# Substitutions in a minibinder against a bacterial PARP-type domain-containing protein

The binder covers an exposed β-strand of a bacterial PARP-type domain-containing protein, together with a leucine-rich surface formed by nearby helices and loops.

Target sequence: MTNNDGIQCWFCGTGIEKEDTQAVEVSLRNLWSNEDDPPKQYFWLHSVCALEKLQGKGPKLDLDVFTDSR

Starting binder, 89 residues: SELEELFEEMLEAFKFRFSPERVKAALQKKLEHMFGEPVEVIYVKIEPIRNERTGKPRFRVPILFKNEKGKPFQVILKASPEILEALLA

This is the structural model for those sequences.
Amino acid sequence: MTNNDGIQCWFCGTGIEKEDTQAVEVSLRNLWSNEDDPPKQYFWLHSVCALEKLQGKGPKLDLDVFTDSR
Amino acid sequence: SELEELFEEMLEAFKFRFSPERVKAALQKKLEHMFGEPVEVIYVKIEPIRNERTGKPRFRVPILFKNEKGKPFQVILKASPEILEALLA
């Protein structure tokens, strides 16, 4: 279930509290498409989730979902 | 200002502990874990910024990399110094 602010941790799916100063923000964009409107995607992560999942645990962020692979 | 000087001192202390080569290699491993494929990190920068809600220091870390097929991407991490250090450990 989402809170009023709607910011959810990408890895665990639960809300990130506005007081959480340790949450990690990640933005991703490809640089190989034309410059007119390159895709962007933002993720927010609990600090614990970032430290655990960036060691290979849990679902991966698939670059192919973000962009067409070549 | 005193805040700008504090942020620069924080950045200098961080750079003393984490060489550019070490930062690049560590972030490459983390990105490979995140995306589930090999990547080649081309460029990493670490910039001190202020969290606008709290005033506390954060690092903004733009990372330029290529995926396994050679396509370039950019990731920007924004994290507290404590969390960034843990990611680099």

All structures here are models, and every gain, loss or lack of effect is calculated rather than measured.

In the starting design, binder strand 3 pairs with the target backbone at Glu25, Ser27, Arg29 and Leu31. Binder helix 2 lies against target Leu28, Leu54, Leu61 and Leu63, while helix 3 meets target Gln22, Ser47, Leu51 and Leu54. Each variant is made from and compared with the reference, the best design up to that point.

## Q74E/I76T/L87I

Q74E/I76T/L87I improves predicted binding and becomes the reference. On binder strand 3, Glu74 replaces the glutamine's side-chain hydrogen bond to target Arg29 with a salt bridge, keeping the backbone pairing. Thr76 pairs with target Ser27 just as isoleucine did. In helix 3, Ile87 retains target Leu54 but loses Leu51. The new charge pair is a plausible source of the gain, although its effect is not isolated.

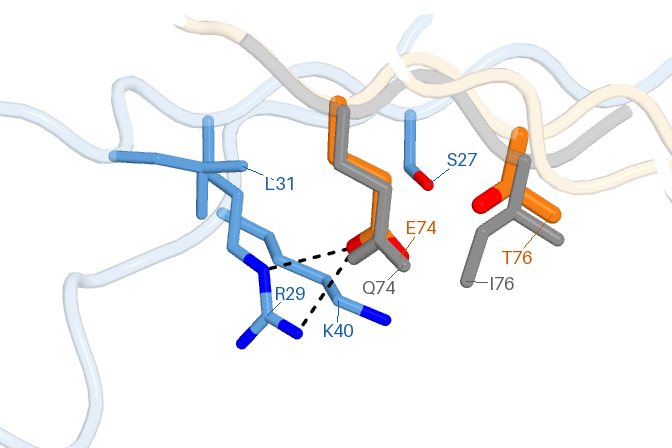
Q74E and I76T near target Ser27, Arg29 and Leu31, with old side chains in gray, new ones in orange and target residues in blue. These views use one predicted model apiece and draw its polar contacts as dashes; some don't hold up in repeat predictions, and the text doesn't count them.

## F35L/E74Q/L77Y

With F35L/E74Q/L77Y, predicted affinity is much lower, and no reliable binding mode emerges. In the reference, Phe35 of helix 2 rests on target Leu28, Leu61 and Leu63, and Leu77 of strand 3 touches target Val26. A smaller residue at 35, a bulkier one at 77 and removal of the charge facing target Arg29 could each contribute.

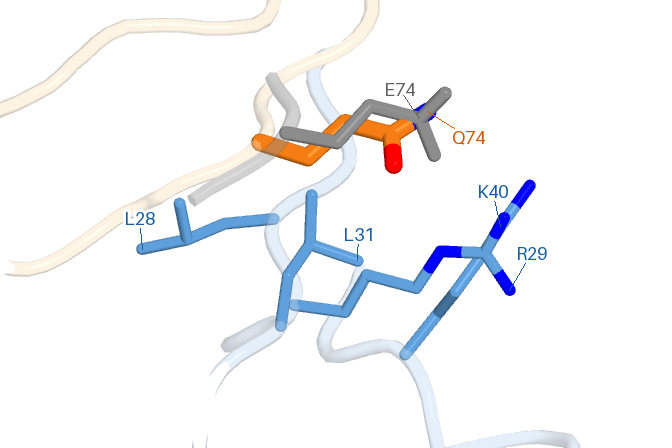
E74Q, superimposed on the reference pose, near target Arg29 and Leu31.

## M34I/P72R/F73M

The M34I/P72R/F73M variant ranks far worse. On strand 3, Arg72 keeps the backbone hydrogen bond to target Leu31 but loses the proline's packing against Leu31 and Trp32. Met73 still reaches target Leu28 and Leu63, but not Asn30 or Trp32. In helix 2, Ile34 keeps the methionine's contacts and adds packing on target Leu61. Loss of the two rings beside Trp32 is the likelier cause.

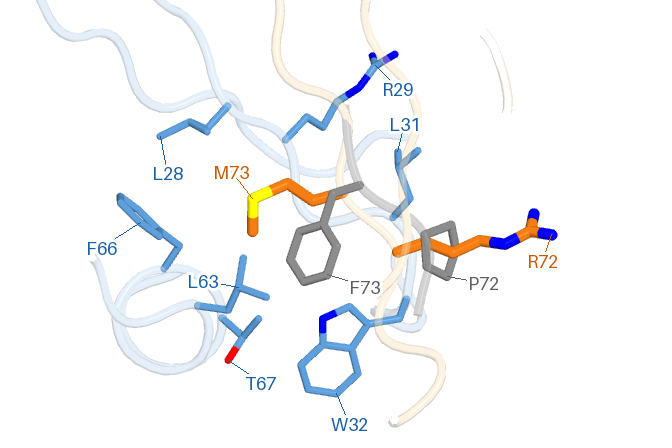
F73M and P72R with target Leu28, Leu31, Trp32 and Leu63.

## K30H/I87E

K30H/I87E is predicted to destabilize the complex strongly. His30 in helix 2 touches target Leu54, as lysine did. Glu87 also stays on Leu54 and gains a hydrogen bond to the backbone of target Leu51, while binder Ser80 loses its bond to target Gln22. Placing a carboxylate against leucines probably costs more in lost hydration than the new bond returns.

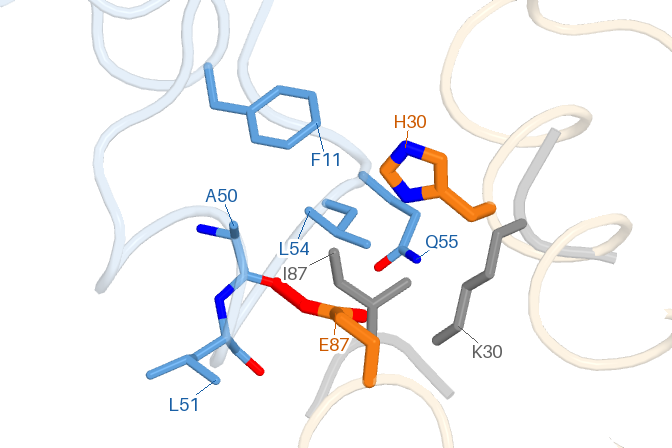
I87E and K30H beside target Leu51, Leu54 and Gln55.

## F35M/T76I

Predicted binding is sharply reduced by F35M/T76I. Of the target leucines that Phe35 covered, Met35 retains only Leu63, and binder Phe73 loses its own contact with that residue. Ile76 restores the starting side chain and leaves the pairing with target Ser27 intact. The contacts suggest that a flexible methionine fills the leucine cluster less well than a broad aromatic ring.

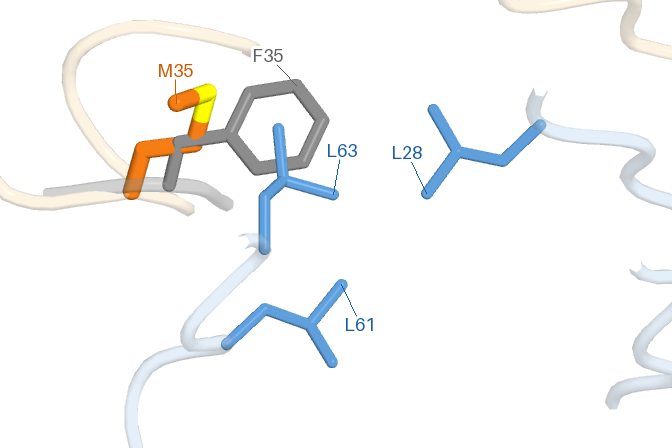
F35M facing target Leu28, Leu61 and Leu63.

## T54S/F65E/F73R

T54S/F65E/F73R ranks far below the reference, and the complex cannot be modelled with confidence. Previously, loop residue Thr54 touched target Thr21, Phe65 of strand 2 touched target Leu63, and Phe73 spanned target Leu28, Asn30, Trp32 and Leu63. Exchanging both phenylalanines for charged residues presumably disrupts this largely nonpolar patch, and it may also disturb the binder's fold.

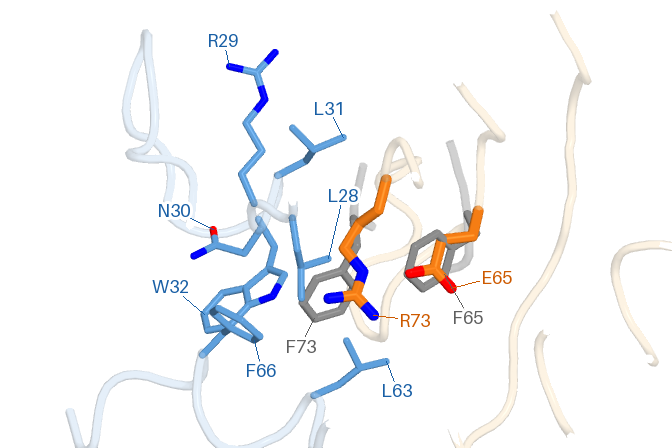
F73R and F65E, overlaid on the reference pose, with target Leu28, Trp32 and Leu63.

## F35H/R60L/S80P

For F35H/R60L/S80P, predicted affinity is lower. His35 hydrogen-bonds to the target backbone at Leu61 and Leu63, but no longer packs against Leu28 or Leu61. Leu60 on strand 2 removes a positive charge close to target Lys40, and loop residue Pro80 trades a hydrogen bond with target Gln22 for packing. The new polar contacts and the relief of repulsion apparently do not offset what is lost.

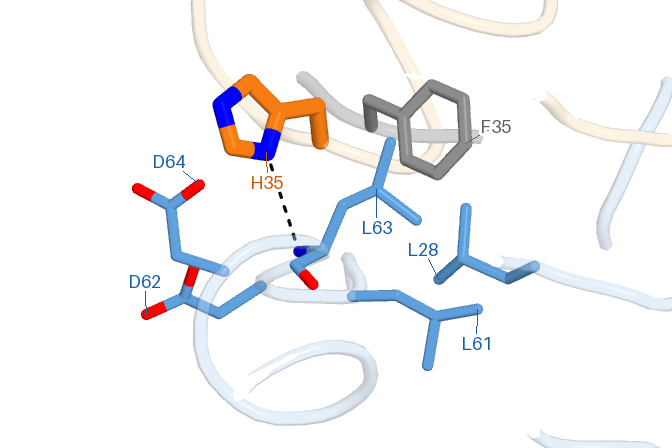
F35H among target Leu28, Leu61 and Leu63.

## R53F/K71M/E74W

Combining R53F, K71M and E74W reduces predicted binding. Trp74 keeps the strand pairing and touches target Leu31, but gives up the salt bridge and packing with Arg29. In the binder loop, Phe53 stays against target Lys18 without the arginine's hydrogen bonds to the backbone of Glu17 and Lys18. Met71 on strand 3 keeps target Trp32 and adds Thr67. The lost polar interactions offer a reasonable explanation.

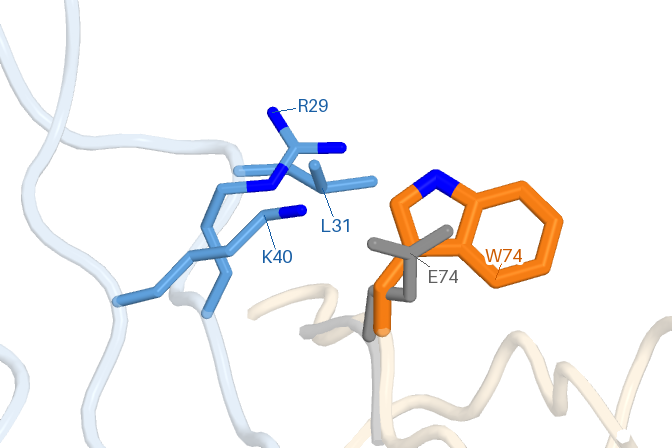
E74W next to target Arg29 and Leu31.

## V75L/A86E

V75L/A86E is predicted to stabilize the complex and is carried forward as the reference. Val75 only grazed the target strand, whereas the longer Leu75 packs against target Val26 and Leu28, although binder Leu77 loses its packing on Val26. Glu86 in helix 3 touches target Leu51, as alanine did, and binder Asn67 and Lys69 gain contacts with target Asp64. Better filling of the hydrophobic space beside the paired strands may account for the improvement.

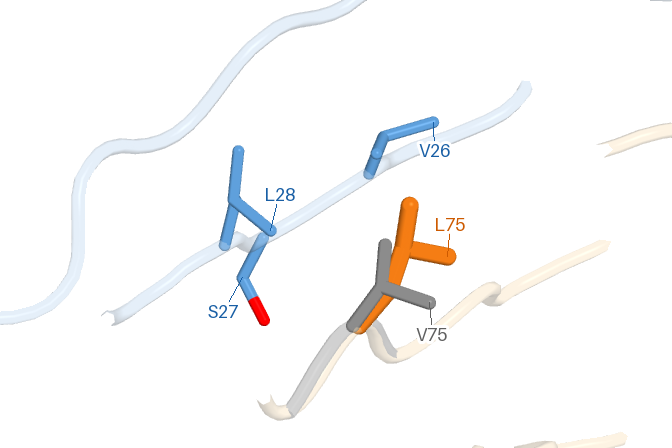
V75L alongside target Val26, Ser27 and Leu28.

## L75S/L77V/E86Q

Predicted binding is greatly reduced with L75S/L77V/E86Q, for which no dependable pose is found. Serine is too short and polar to be expected to replace Leu75 against target Val26 and Leu28. Leu77 had only marginal contact with the target, and Glu86 rested on target Leu51. Position 75 is therefore the leading suspect, though the three changes are not separated.

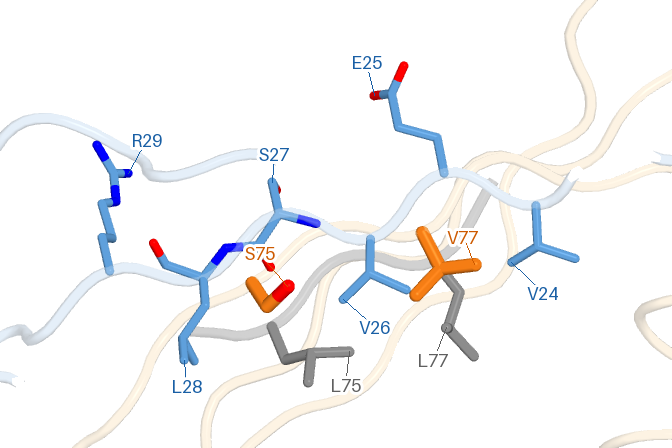
L75S and L77V, placed on the reference pose, along target Val24 to Arg29.

## F73Y/L77K

The F73Y/L77K variant ranks much worse, with its placement on the target left uncertain. Phe73 sat among target Leu28, Asn30, Trp32, Leu63 and Phe66, where an added hydroxyl may lack room or a partner. Lys77 introduces a charge where leucine lay near target Val24 and Val26. Either substitution could be responsible.

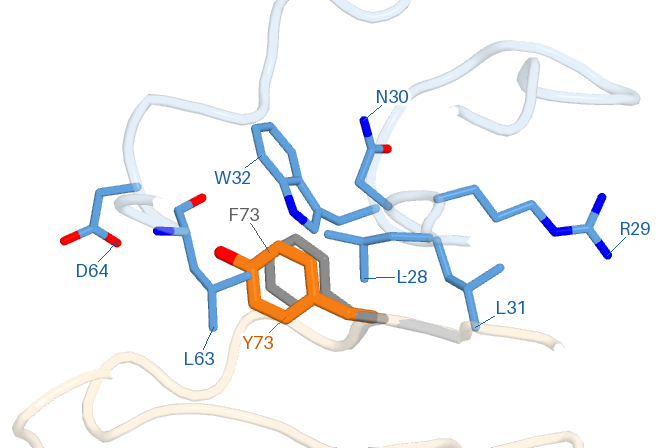
F73Y, superimposed on the reference pose, with target Leu28, Asn30, Trp32 and Leu63.

## H33N/K78V/E82K

H33N/K78V/E82K leaves predicted binding essentially unchanged, so the reference is retained. Asn33 in helix 2 keeps the contact with target Gln55 and adds a hydrogen bond to the backbone of Leu54. Val78 on strand 3 preserves backbone pairing with target Glu25 but loses the lysine's packing and salt bridge. Position 82 in helix 3 only brushes target Gln22 with either charge. The gain and loss may cancel, or both may be small here.

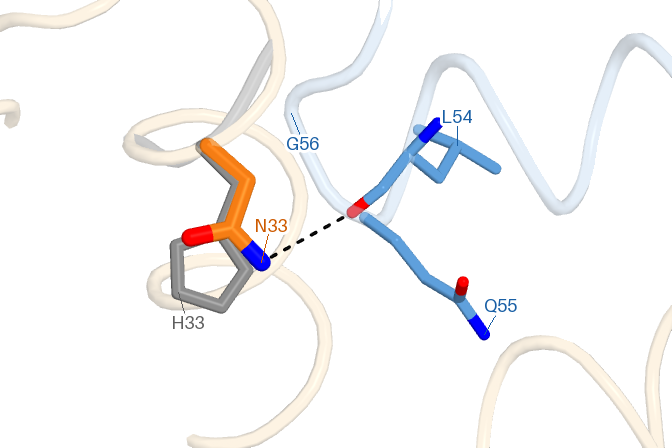
H33N near target Leu54, Gln55 and Gly56.

## N67K/E74F

N67K/E74F gives a far lower predicted affinity and no convincing model of the complex. Asn67 on strand 2 had touched target Leu63 and hydrogen-bonded to Asp64, interactions that a longer lysine may not reproduce. Phe74 cannot form the salt bridge with target Arg29. The result is consistent with a preference for an acid at 74, but does not isolate it.

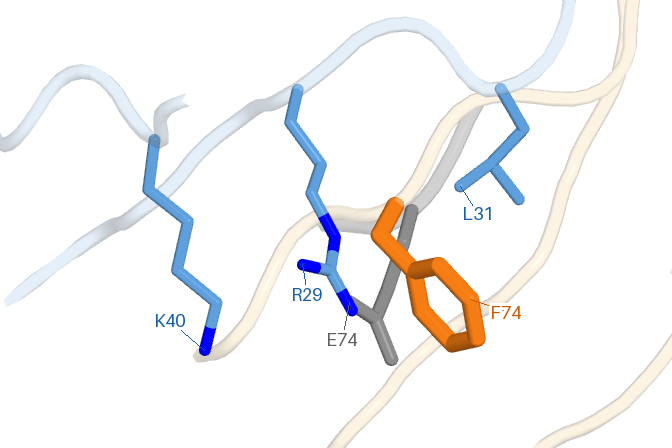
E74F, overlaid on the reference pose, beside target Arg29 and Leu31.

## K29R/R50I/I83M

K29R/R50I/I83M ranks better and becomes the new reference. Met83 in helix 3 keeps the isoleucine's contacts with target Gln22 and Ser47 and extends to Val24 and Leu51. Positions 29, in helix 2, and 50, in strand 1, make no persistent target contact before or after. Elsewhere, binder Arg58 gains a salt bridge with target Glu25, and binder Thr54 reaches target Glu19. The longer reach of methionine is the most direct explanation, though indirect effects of the other substitutions remain possible.

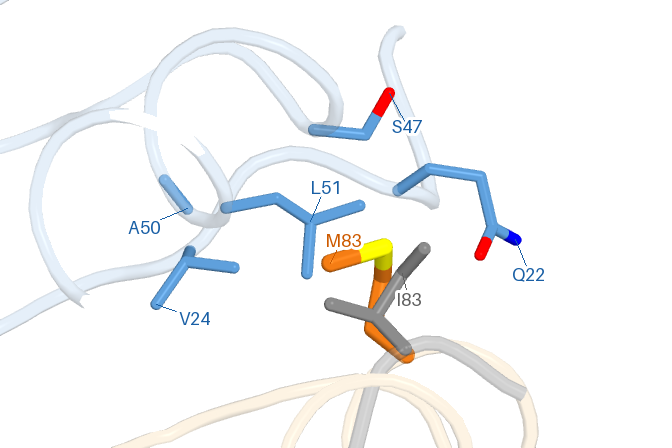
I83M with target Gln22, Val24, Ser47 and Leu51.

## V23I/K78V

Predicted affinity is lower with V23I/K78V. Position 23 in helix 2 has no lasting contact with the target in either form. Val78 retains the backbone hydrogen bond to target Glu25 but loses the side-chain contacts, and binder Arg58 also loses its salt bridge to that glutamate. K78V was tolerated in the earlier combination, so its cost may depend on the Arg58 interaction, which that reference lacked.

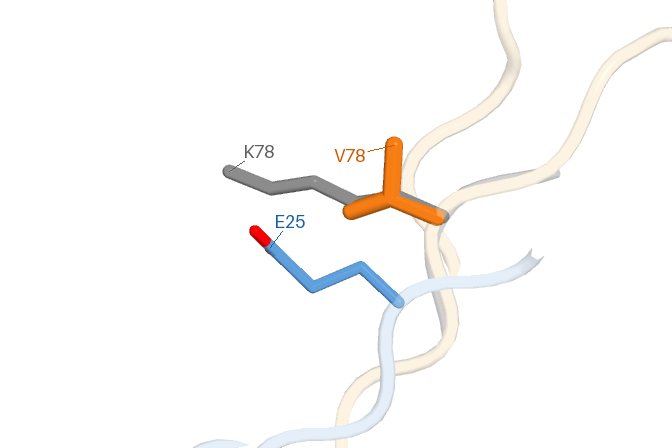
K78V opposite target Glu25.

## K30R/H33N/K78V

K30R/H33N/K78V is predicted to destabilize the complex. Arg30 touches target Leu54 as lysine did, and Asn33 again bonds to the Leu54 backbone. Val78 packs against target Glu25, but the salt bridges from binder positions 78 and 58 both disappear. The added hydrogen bond seems insufficient to compensate in this background.

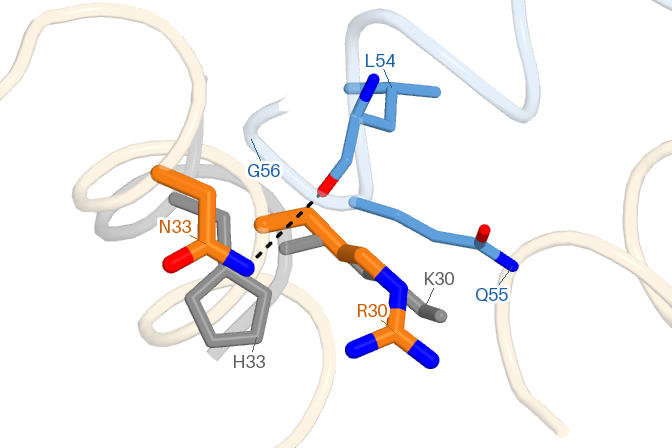
H33N and K30R beside target Leu54, Gln55 and Gly56.

## E5K/K30R/K78V

The E5K/K30R/K78V variant ranks worse than the reference. Position 5 in helix 1 does not engage the target, and Arg30 preserves the contact with target Leu54. With Val78, target Glu25 again loses both charged partners, as binder Arg58 turns to target Thr21. Binder Asn67 and Lys69 also lose target Asp64. The recurring pattern implicates the charge pairing at Glu25, although K78V is never tested alone.

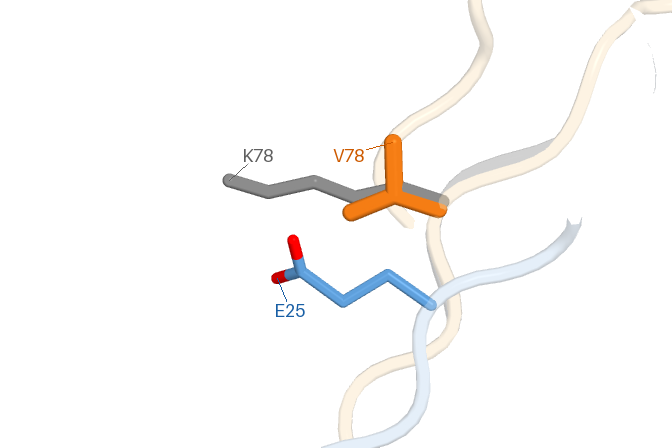
K78V next to target Glu25.

## L77M/E82L/I87T

L77M/E82L/I87T reduces predicted binding. Met77 packs against target Val24, which leucine only skimmed, and Leu82 remains at the margin of target Gln22. Thr87 still touches target Leu54, while binder Met83 loses Gln22 and binder Met34 loses target Lys53. A smaller, more polar residue at 87 may suit the leucine less well, but the contacts do not clearly explain the result.

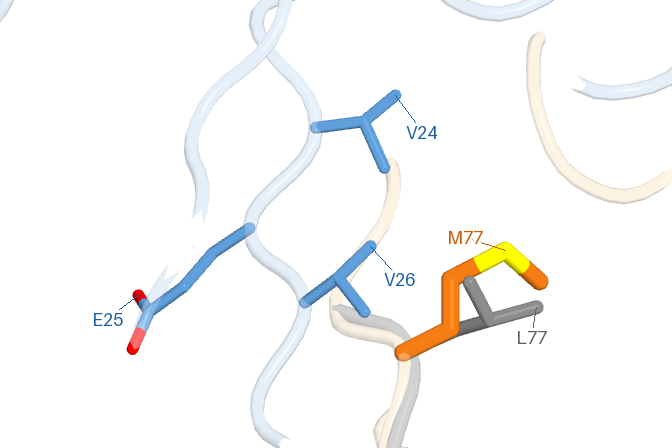
L77M near target Val24, Glu25 and Val26.

## Final design

The best design overall is the reference reached with K29R/R50I/I83M, which also carries Q74E/I76T/L87I and V75L/A86E. It ranks far better than the starting design, and its interface is predicted with confidence.

Final sequence: SELEELFEEMLEAFKFRFSPERVKAALQRKLEHMFGEPVEVIYVKIEPIINERTGKPRFRVPILFKNEKGKPFELTLKASPEMLEEILA

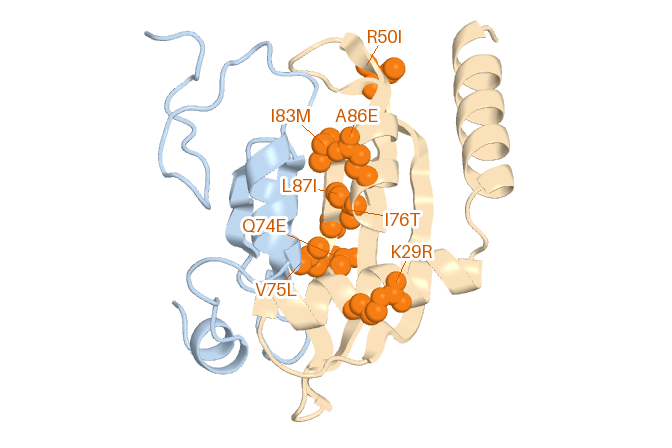
The final complex, with the target in pale blue, the binder in pale orange and side chains that differ from the start as orange spheres.

## What the predictions favor

The predictions favor a binder strand that pairs with the target backbone from Glu25 to Leu31, with hydrophobic packing alongside it. Binder Phe35, Phe65 and Phe73 cover the patch around target Leu28 and Leu63, and Pro72 rests on target Leu31 and Trp32. Longer nonpolar side chains appear to suit positions 75 and 83: leucine reaches target Val26 and Leu28, and methionine reaches target Val24 and Leu51. Target Leu54 is met by a nonpolar residue at binder position 87.

The favored charges complement those of the target, with binder Glu74 opposite Arg29, binder Lys78 and Arg58 opposite Glu25, and binder Lys69 and Lys71 opposite Asp64.

Changes to avoid include replacing Phe35 or Phe73, even conservatively, placing polar or charged side chains at 75 or 87, and removing the charge partners of target Arg29 or Glu25. Extra hydrogen bonds do not appear to make up for lost hydrophobic packing. Because every variant combines substitutions, each of these preferences is an inference from grouped changes.